The binder covers a patch of beta strands and neighbouring loops on its target, where nonpolar and aromatic side chains lie alongside a few acidic ones. The target is the UPF0301 protein CFH42_00158, from unclassified Alphaproteobacteria, and the sequence shown may be one domain of it.

Target sequence: MYNEKNHSYLDGQLLIATPSMTDPRFEKAVILVCVHNAEGAMGIIINKLFADIDFKKLISELNITSTEHTGKLDIHFGGPVEIGYGFVLHSKETIFEGSLPINDQISLNTSIDMIRMLATGNGPENALLALGYAGWGAGQLEEELIQNSWLHAPYDKTLVFCADIKDKWHAALSSIGVELSTLSDSIGRA

The starting design is a 64-residue minibinder: DRVIAMVIESFPGGVEGYVEVLTREELEELLEELREKVERDAERVLVIIRDEDGNVDLKVFERR

A model of the two together, with the target as the first chain:
């Protein structure tokens, strides 16, 4: 029997937008949940890119010198809240000052020093740069789960950091045994 | 016991963020200061807190 003391919050897990998701900003989104409790939730979209910003322009505006290889780092659309503010999700193989551990496997960093390290090839082996975040108020994520707007899945390092962006949504569904035909039967039958 | 707190402050003119390691008493003082700051200056403050046991907490202060 689940109760509020044993409530399963989704920190460090993935949210997968279902076809029931009506907000176009989250259509087919996969989100890494950074924090989830009774007061709300915060997460980073991991499978959408900013079309208007490239990494080279960003680091130039920050007066950071890069190597040629780091000029191709993707900038993710992390969510609609605080769109101009940067976050880096990274694996915990390396401890970085100013990172907040999400769980035993993944951390969040907001410093310009992390951006500088990524630009010079000195950053963590596995890193994802995003601008903005997704936010939920108290009880909101739980209600959206009840309404079947999201499925959830365990953290998967390869999915988060290595999978091709266009493949992440299908890969996340597959990781929990969900096929697109099953979703069509559940959602699109009317 | 110590906690790690990540603070994201949103203002009309921009966003500032930082991470600190705090005692519980220092955290309580910080949260009170941030609550007051939202009444005067900031539009929103997001605080993500992780303790030594691995528990994660979220506080959100908004002017409305």
């Amino acid at each position: 029997m689940y109760n509020e003391k044993n409530h399963s919050y989704l920190d460090g897990q993935l949210l997968i937008a279902t076809p029931s998701m009506t907000d176009p900003r989250f259509e087919k989104a996969v989100i890494l949940v950074c924090v989830h409790n009774a007061e709300g939730a915060m997460g980073i979209i991991i499978n959408k890119l900013f079309a208007d910003i490239d990494f080279k322009k960003l680091i130039s505006e920050l007066n950071i010198t890069s190597t040629e290889h780091t000029g191709k780092l993707d900038i993710h659309f992390g969510g609609p809240v605080e769109i101009g503010y940067g976050f880096v999700l990274h694996s915990k193989e390396t401890i970085f000052e100013g990172s907040l551990p999400i769980n035993d496997q993944i951390s969040l960093n907001t410093s310009i020093d992390m951006i500088r390290m990524l630009a010079t090839g000195n950053g963590p082996e596995n890193a994802l740069l995003a601008l903005g975040y997704a936010g939920w108020g108290a009880g909101q994520l739980e209600e959206e789960l009840i309404q079947n707007s999201w499925l959830h899945a365990p953290y998967d390092k390869t999915l988060v950091f290595c999978a091709d962006i266009k493949d992440k949504w299908h890969a996340a569904l597959s990781s929990i045994g969900v096929e697109l035909s099953t979703l069509s039967d559940s959602i699109g039958r009317a | 016991d110590r906690v790690i707190a990540m603070v994201i402050e949103s203002f009309p003119g921009g966003v500032e963020g930082y991470v600190e390691v705090l005692t519980r008493e220092e955290l309580e003082e910080l949260l009170e200061e941030l609550r007051e700051k939202v009444e005067r200056d900031a539009e929103r403050v997001l605080v993500i807190i992780r303790d030594e046991d691995g528990n994660v907490d979220l506080k959100v202060f908004e002017r409305r």

The binder meets the target with four strands. Its Ile4, Met6, Ile48 and Arg50 lie around the target's Leu100 and Pro101, while Ile8, Val15 and Gly17 meet Tyr85. Binder Leu58 rests on target Val35, and binder Arg44 and Lys59 form salt bridges with target Glu82 and Glu39, respectively.

Every structure and binding outcome here is computed by a predictive model, and none is measured. Mutations are always in the binder, and each candidate is built from the running best and compared with it.

## Candidate 1: strands 1 to 3

Q: What does Met6Gln/Ser10Ala/Val15Gln/Arg50Met do?

A: Predicted binding is about the same, so the starting design stays. The binder, however, sits differently. Position 6 leaves the target's Leu100, Leu108 and Thr110 and only grazes Arg25 and Pro80, while Met50 lies against target Arg25 and Phe77. Ala10 and Gln15 have no lasting contacts. The tie therefore says little about how these side chains suit the original site.

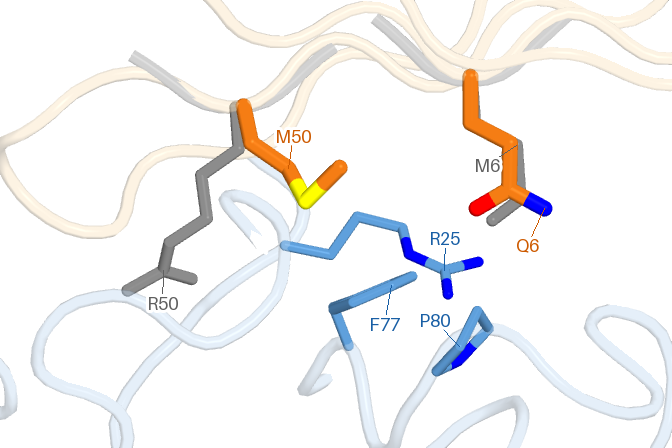
Arg50Met and Met6Gln near target Arg25, Phe77 and Pro80, with the old binder overlaid on the new pose, old side chains gray, new ones orange and target residues blue. Dashes in these pictures mark polar contacts in a single prediction; only those that persist from model to model count as bonds in the text.

## Candidate 2: positions 6 and 15

Q: How does Met6Val/Val15Arg fare?

A: Predicted binding is weaker, and the pair is dropped. The model cannot place the binder reliably. Valine may be too short to reach the target leucines that Met6 touches, and arginine may fit poorly where Val15 rests on target Glu82 and Tyr85, despite the nearby negative charge.

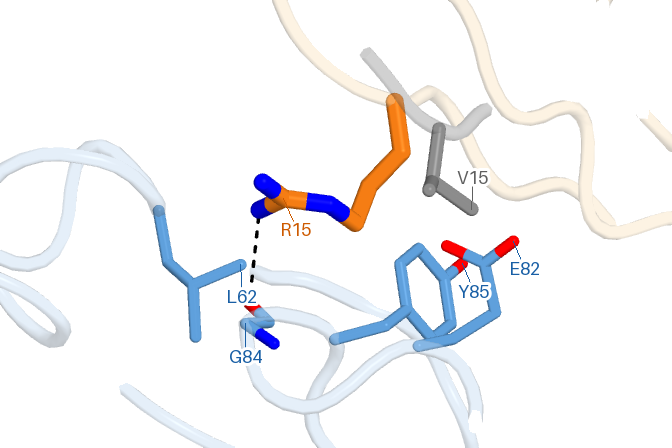
Val15Arg with target Glu82, Gly84 and Tyr85.

## Candidate 3: position 46

Q: What happens with Leu46Met?

A: It is predicted to bind more tightly and becomes the running best. On strand 3, Leu46 touches the target's Tyr133; Met46 keeps that contact and also reaches target Met42. The longer, unbranched side chain probably fills this nonpolar space better.

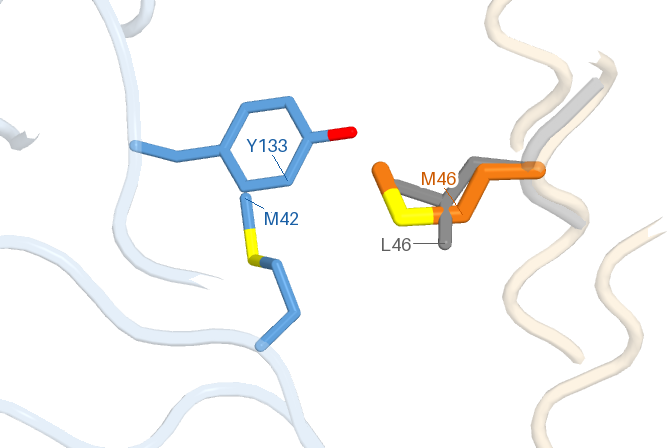
Leu46Met with target Met42 and Tyr133.

## Candidate 4: strand 2

Q: What comes of Val15Ile/Gly17Arg?

A: The calculation strongly disfavors it, and it is discarded. No dependable pose emerges. Gly17 makes a backbone hydrogen bond to the target's Tyr85, and a large side chain could obstruct so close an approach. Isoleucine also adds bulk beside that tyrosine, so either mutation may be responsible.

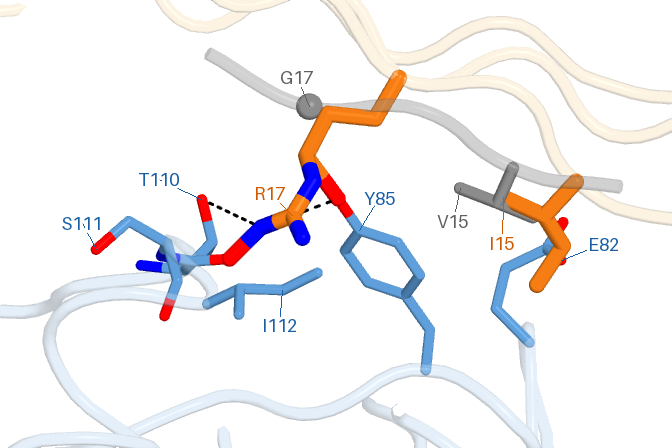
Gly17Arg and Val15Ile with target Glu82, Tyr85 and Thr110.

## Candidate 5: position 56

Q: Does Val56Lys change anything?

A: Predicted binding is essentially unchanged, and the running best stays. This strand 4 position gives up packing on the target's Val35 for a salt bridge with target Asp11, while binder Ile4 picks up target Leu100. The gains and the loss seem to cancel.

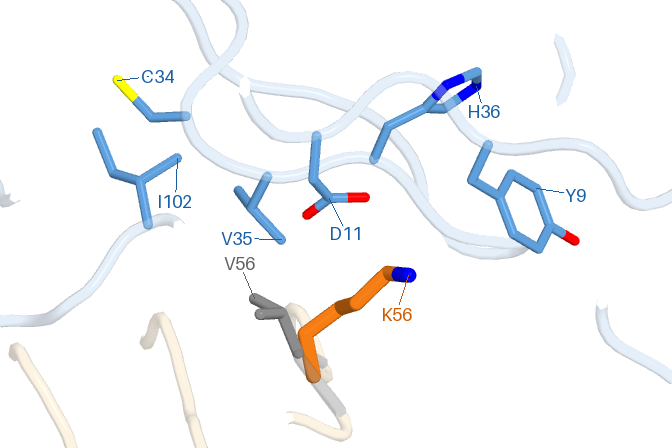
Val56Lys with target Asp11, Val35 and Ile102.

## Candidate 6: strands 2 to 4

Q: How about Glu16Ile/Met46Ile/Arg50Phe/Leu58Glu?

A: Predicted binding is far weaker, so none of these is kept. The binder has no convincing placement. Glu16 only brushes the target, but the other mutations remove Met46's reach, Arg50's hydrogen bonds to the target backbone at Pro101 and Ile102, and Leu58's nonpolar surface against target Val35, Gly40 and Ala41. Their effects cannot be separated.

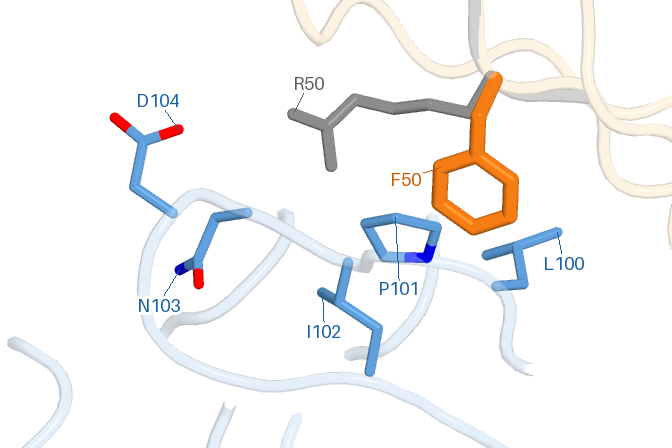
Arg50Phe, overlaid on the earlier pose, with target Pro101, Ile102 and Asn103.

## Candidate 7: positions 15 and 16

Q: What is the effect of Val15Leu/Glu16Gln?

A: This pair is predicted to bind much more weakly and is set aside. Both changes are chemically mild, yet the pose becomes uncertain. Since Glu16 hardly meets the target's Tyr85, the likelier cause is leucine's different shape where Val15 fits against target Glu82 and Tyr85.

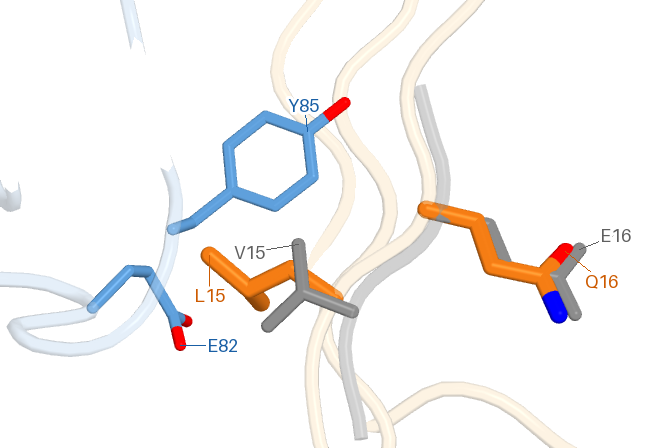
Val15Leu and Glu16Gln, overlaid on the earlier pose, with target Glu82 and Tyr85.

## Candidate 8: positions 6 and 57

Q: Where does Met6Tyr/Asp57Pro lead?

A: It is heavily disfavored by the calculation and goes no further. The model settles on no pose. A rigid ring may not fit where Met6 lies along the target's Leu100 and Leu108 to Thr110. Proline removes the side chain's capacity to hydrogen bond with target Asn37 and could distort strand 4.

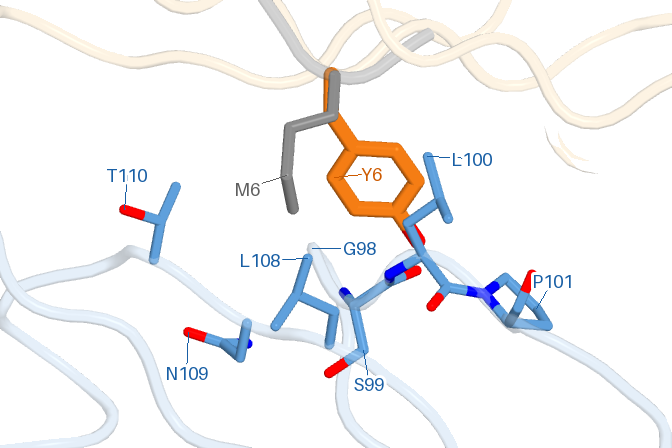
Met6Tyr, overlaid on the earlier pose, with target Leu100, Leu108 and Thr110.

## Candidate 9: position 4

Q: What does Ile4Leu do?

A: Predicted binding is weaker, and isoleucine stays. The strand 1 side chain shifts its contact from the target's Pro101 to Leu100. Both are nonpolar partners, so the contacts do not readily explain the loss.

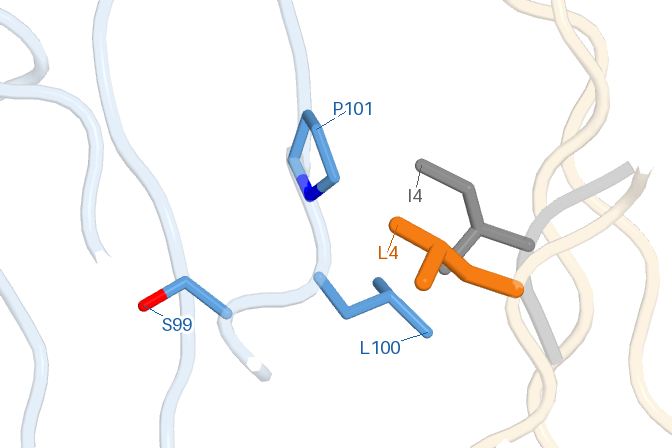
Ile4Leu with target Ser99, Leu100 and Pro101.

## Candidate 10: strands 3 and 4

Q: How does Arg44Tyr/Val56Gln/Leu58Ile/Lys59Asn fare?

A: It is predicted to bind far more weakly and is dropped. No trustworthy pose remains. The binder loses Arg44, here hydrogen bonded to target Tyr133, and Lys59, the partner of target Glu39. Positions 56 and 58, both against target Val35, change too. Removing positive charge beside an acidic surface plausibly contributes.

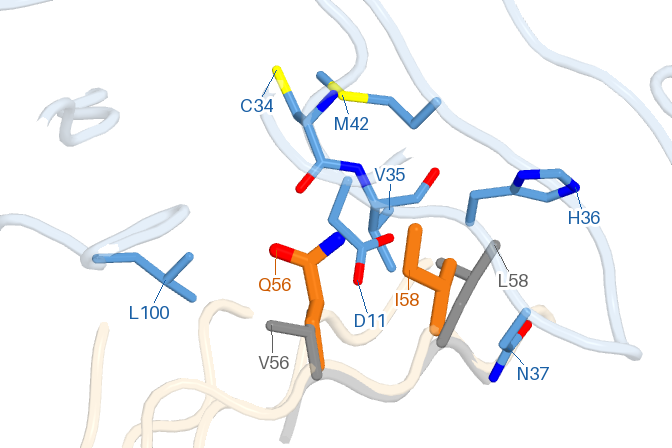
Leu58Ile and Val56Gln, overlaid on the earlier pose, with target Asp11, Val35 and Asn37.

## Candidate 11: positions 6 and 59

Q: What happens with Met6Glu/Lys59Ala?

A: Predicted binding falls sharply, leaving the running best in place. The binder's position is unresolved. In the original pose, glutamate would put a charge against the target's Leu100 and Leu108, and alanine cannot form a salt bridge with target Glu39. Either could be costly.

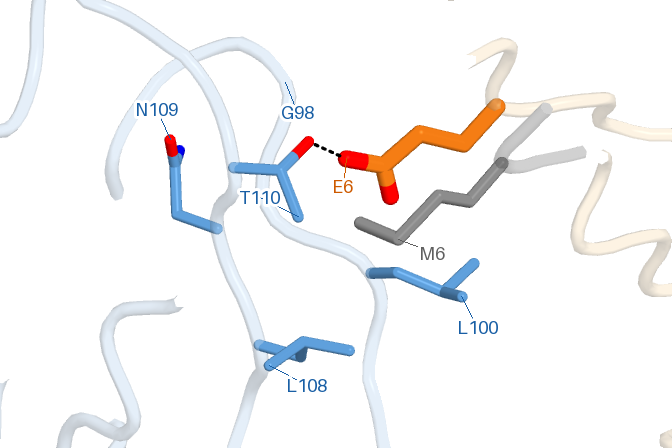
Met6Glu with target Leu100, Leu108 and Thr110.

## Candidate 12: strand 1

Q: What comes of Ser10Ala/Phe11Tyr?

A: The calculation favors it, and both mutations join the running best. Ser10's hydrogen bond to the target's Glu82 gives way to a glancing contact from alanine, and neither aromatic residue at position 11 touches the target consistently. The contacts do not explain the gain, though that hydrogen bond appears dispensable.

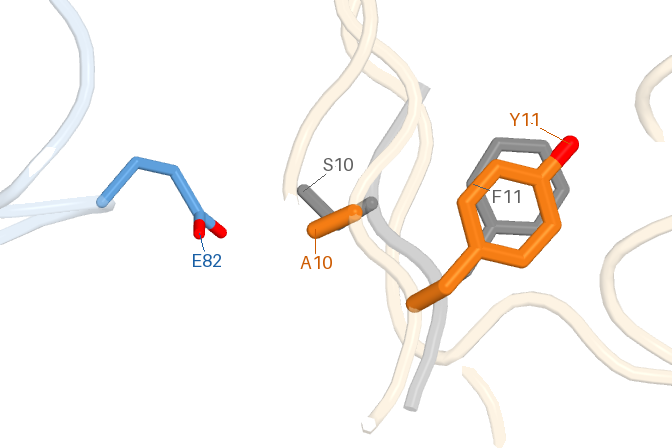
Ser10Ala and Phe11Tyr with target Glu82.

## Candidate 13: positions 44, 48, 57 and 58

Q: What is the effect of Arg44Lys/Ile48Glu/Asp57Gln/Leu58Glu?

A: Predicted binding is much weaker, and the set is discarded. The model finds no reliable arrangement. Ile48 and Leu58 both cover the target's Val35, where burying glutamates would probably be expensive. That could mask any effect of lysine on the salt bridge to target Glu82, or of removing Asp57's charge near target Glu39.

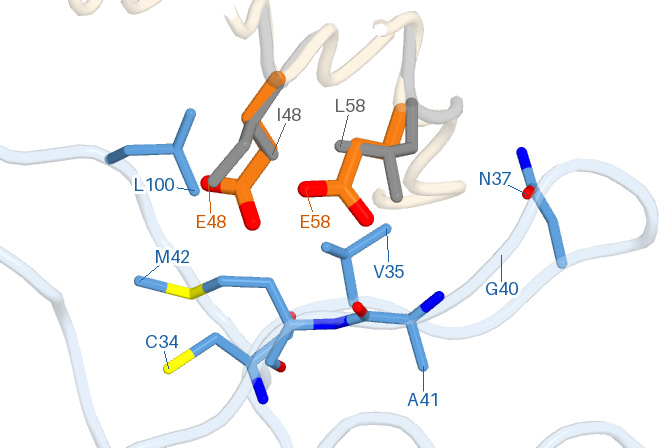
Leu58Glu and Ile48Glu, overlaid on the earlier pose, with target Val35, Ala41 and Leu100.

## Candidate 14: positions 6 and 48

Q: How about Met6Tyr/Ile48Trp?

A: The calculation disfavors it by a wide margin, so it is not kept. The pose is again in doubt. Met6 and Ile48 both touch the target's Leu100, and two large rings may overcrowd that spot. Nonpolar character alone seems insufficient.

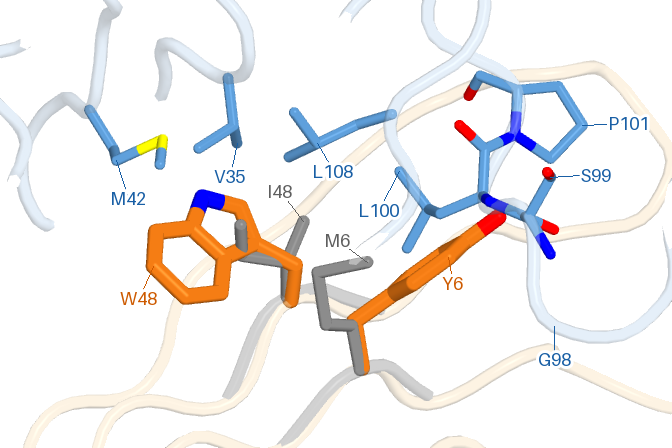
Ile48Trp and Met6Tyr, overlaid on the earlier pose, with target Val35, Leu100 and Leu108.

## Candidate 15: positions 4 and 50

Q: Where does Ile4Val/Arg50Val lead?

A: It is predicted to bind more weakly and is set aside. Val4 keeps the target's Leu100 but loses Pro101. Val50 rests on both, without arginine's hydrogen bonds to the backbone of target Pro101 and Ile102. This pair cannot show which change matters.

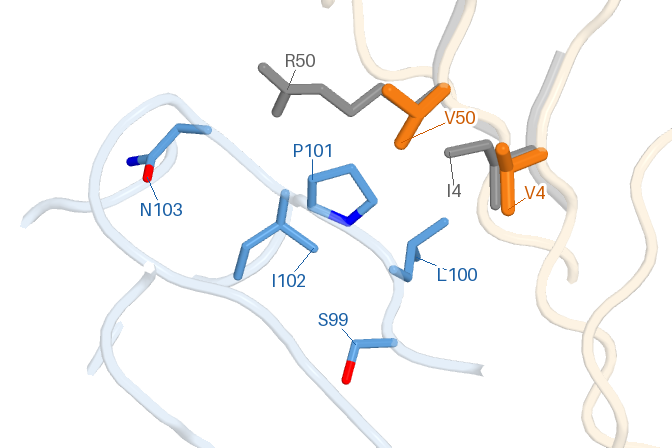
Arg50Val and Ile4Val with target Leu100, Pro101 and Ile102.

## Candidate 16: positions 20 and 50

Q: What does Glu20Val/Arg50Ala do?

A: Predicted binding is stronger, making this the running best. Ala50 gives up the same hydrogen bonds and sits against the target's Leu100 and Pro101, while binder Val56 gains target Ile102. Those bonds thus look optional, and a small side chain may let the surfaces settle together. Position 20 makes no lasting contact, but could contribute indirectly.

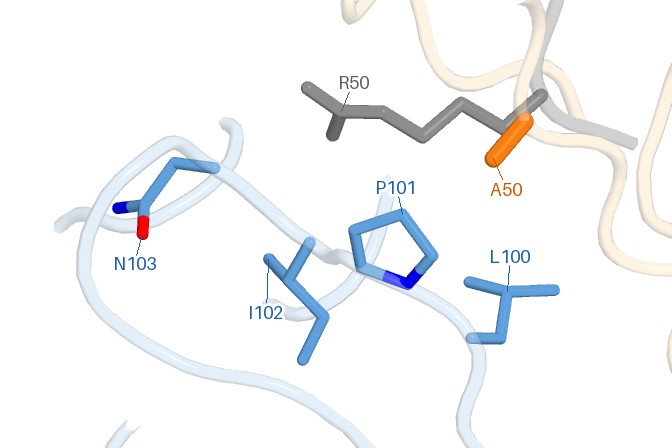
Arg50Ala with target Leu100, Pro101 and Ile102.

## Candidate 17: positions 15 and 44

Q: How does Val15Glu/Arg44Lys fare?

A: Predicted binding is far weaker, and the pair is dropped. No clear pose is found. Arg44 only skims the target in the running best, so suspicion falls on Glu15, which would put a negative charge beside the target's Glu82 and disturb packing on Tyr85.

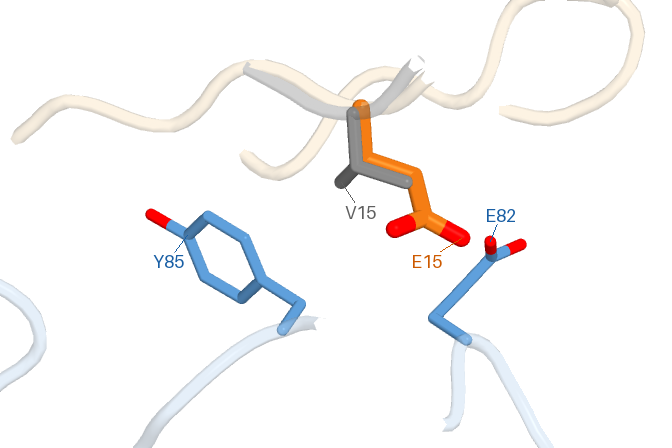
Val15Glu, overlaid on the earlier pose, with target Glu82 and Tyr85.

## Candidate 18: strands 1, 2 and 4

Q: What happens with Ile4Leu/Leu22Ile/Val56Lys/Glu62Lys?

A: It is favored by the calculation, and all four mutations are kept. Lys56 forms a salt bridge with the target's Asp11, now retaining Val35 and hydrogen bonding to the backbone of Ile102. Leu4 adds target Gly98 to its Leu100 contact, although binder Met6 loses Leu100 and binder Asp57 sits near the like charge of target Glu39. Positions 22 and 62 stay off the interface. Alone, Ile4Leu was disfavored and Val56Lys neutral, so the gain may depend on context or on the other two mutations.

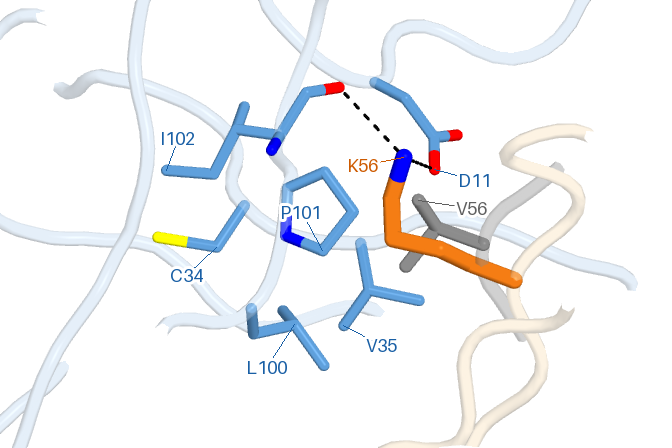
Val56Lys with target Asp11, Val35 and Ile102.

## What the target wants

The best design overall is candidate 18, which carries forward the mutations of candidates 3, 12 and 16. Its predicted binding is far stronger than the starting design's, and its interface is modelled with confidence.

Final sequence: DRVLAMVIEAYPGGVEGYVVVITREELEELLEELREKVERDAERVMVIIADEDGNKDLKVFKRR

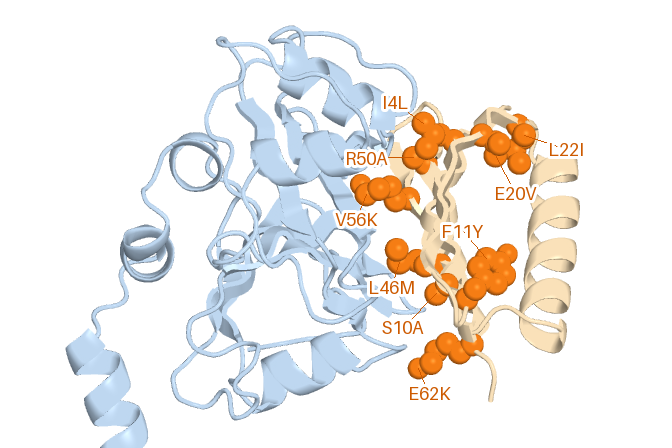
The final complex, with the target pale blue, the binder pale orange and side chains that differ from the start as orange spheres.

The predictions favor a nonpolar centre of well-fitted side chains. Binder Met46 reaches target Met42 and Tyr133, and is the only mutation favored on its own. Binder Ile48 and Leu58 cover target Val35, Leu4 meets target Leu100, and the flexible Met6 lies along target Leu108 to Thr110. At position 50, alanine is enough beside target Pro101.

Around the target's Tyr85, the favored designs keep binder Ile8, a compact Val15 and Gly17 with its backbone hydrogen bond. At the acidic rim they use positive side chains, pairing binder Arg44, Lys56 and Lys59 with target Glu82, Asp11 and Glu39, respectively.

The calculations argue against glutamate at binder positions 6, 15, 48 and 58, large rings at 6 and 48, and replacing Val15, for which no substitute held the original pose. These warnings all come from combined mutations, so each is an inference about what the target is predicted to tolerate.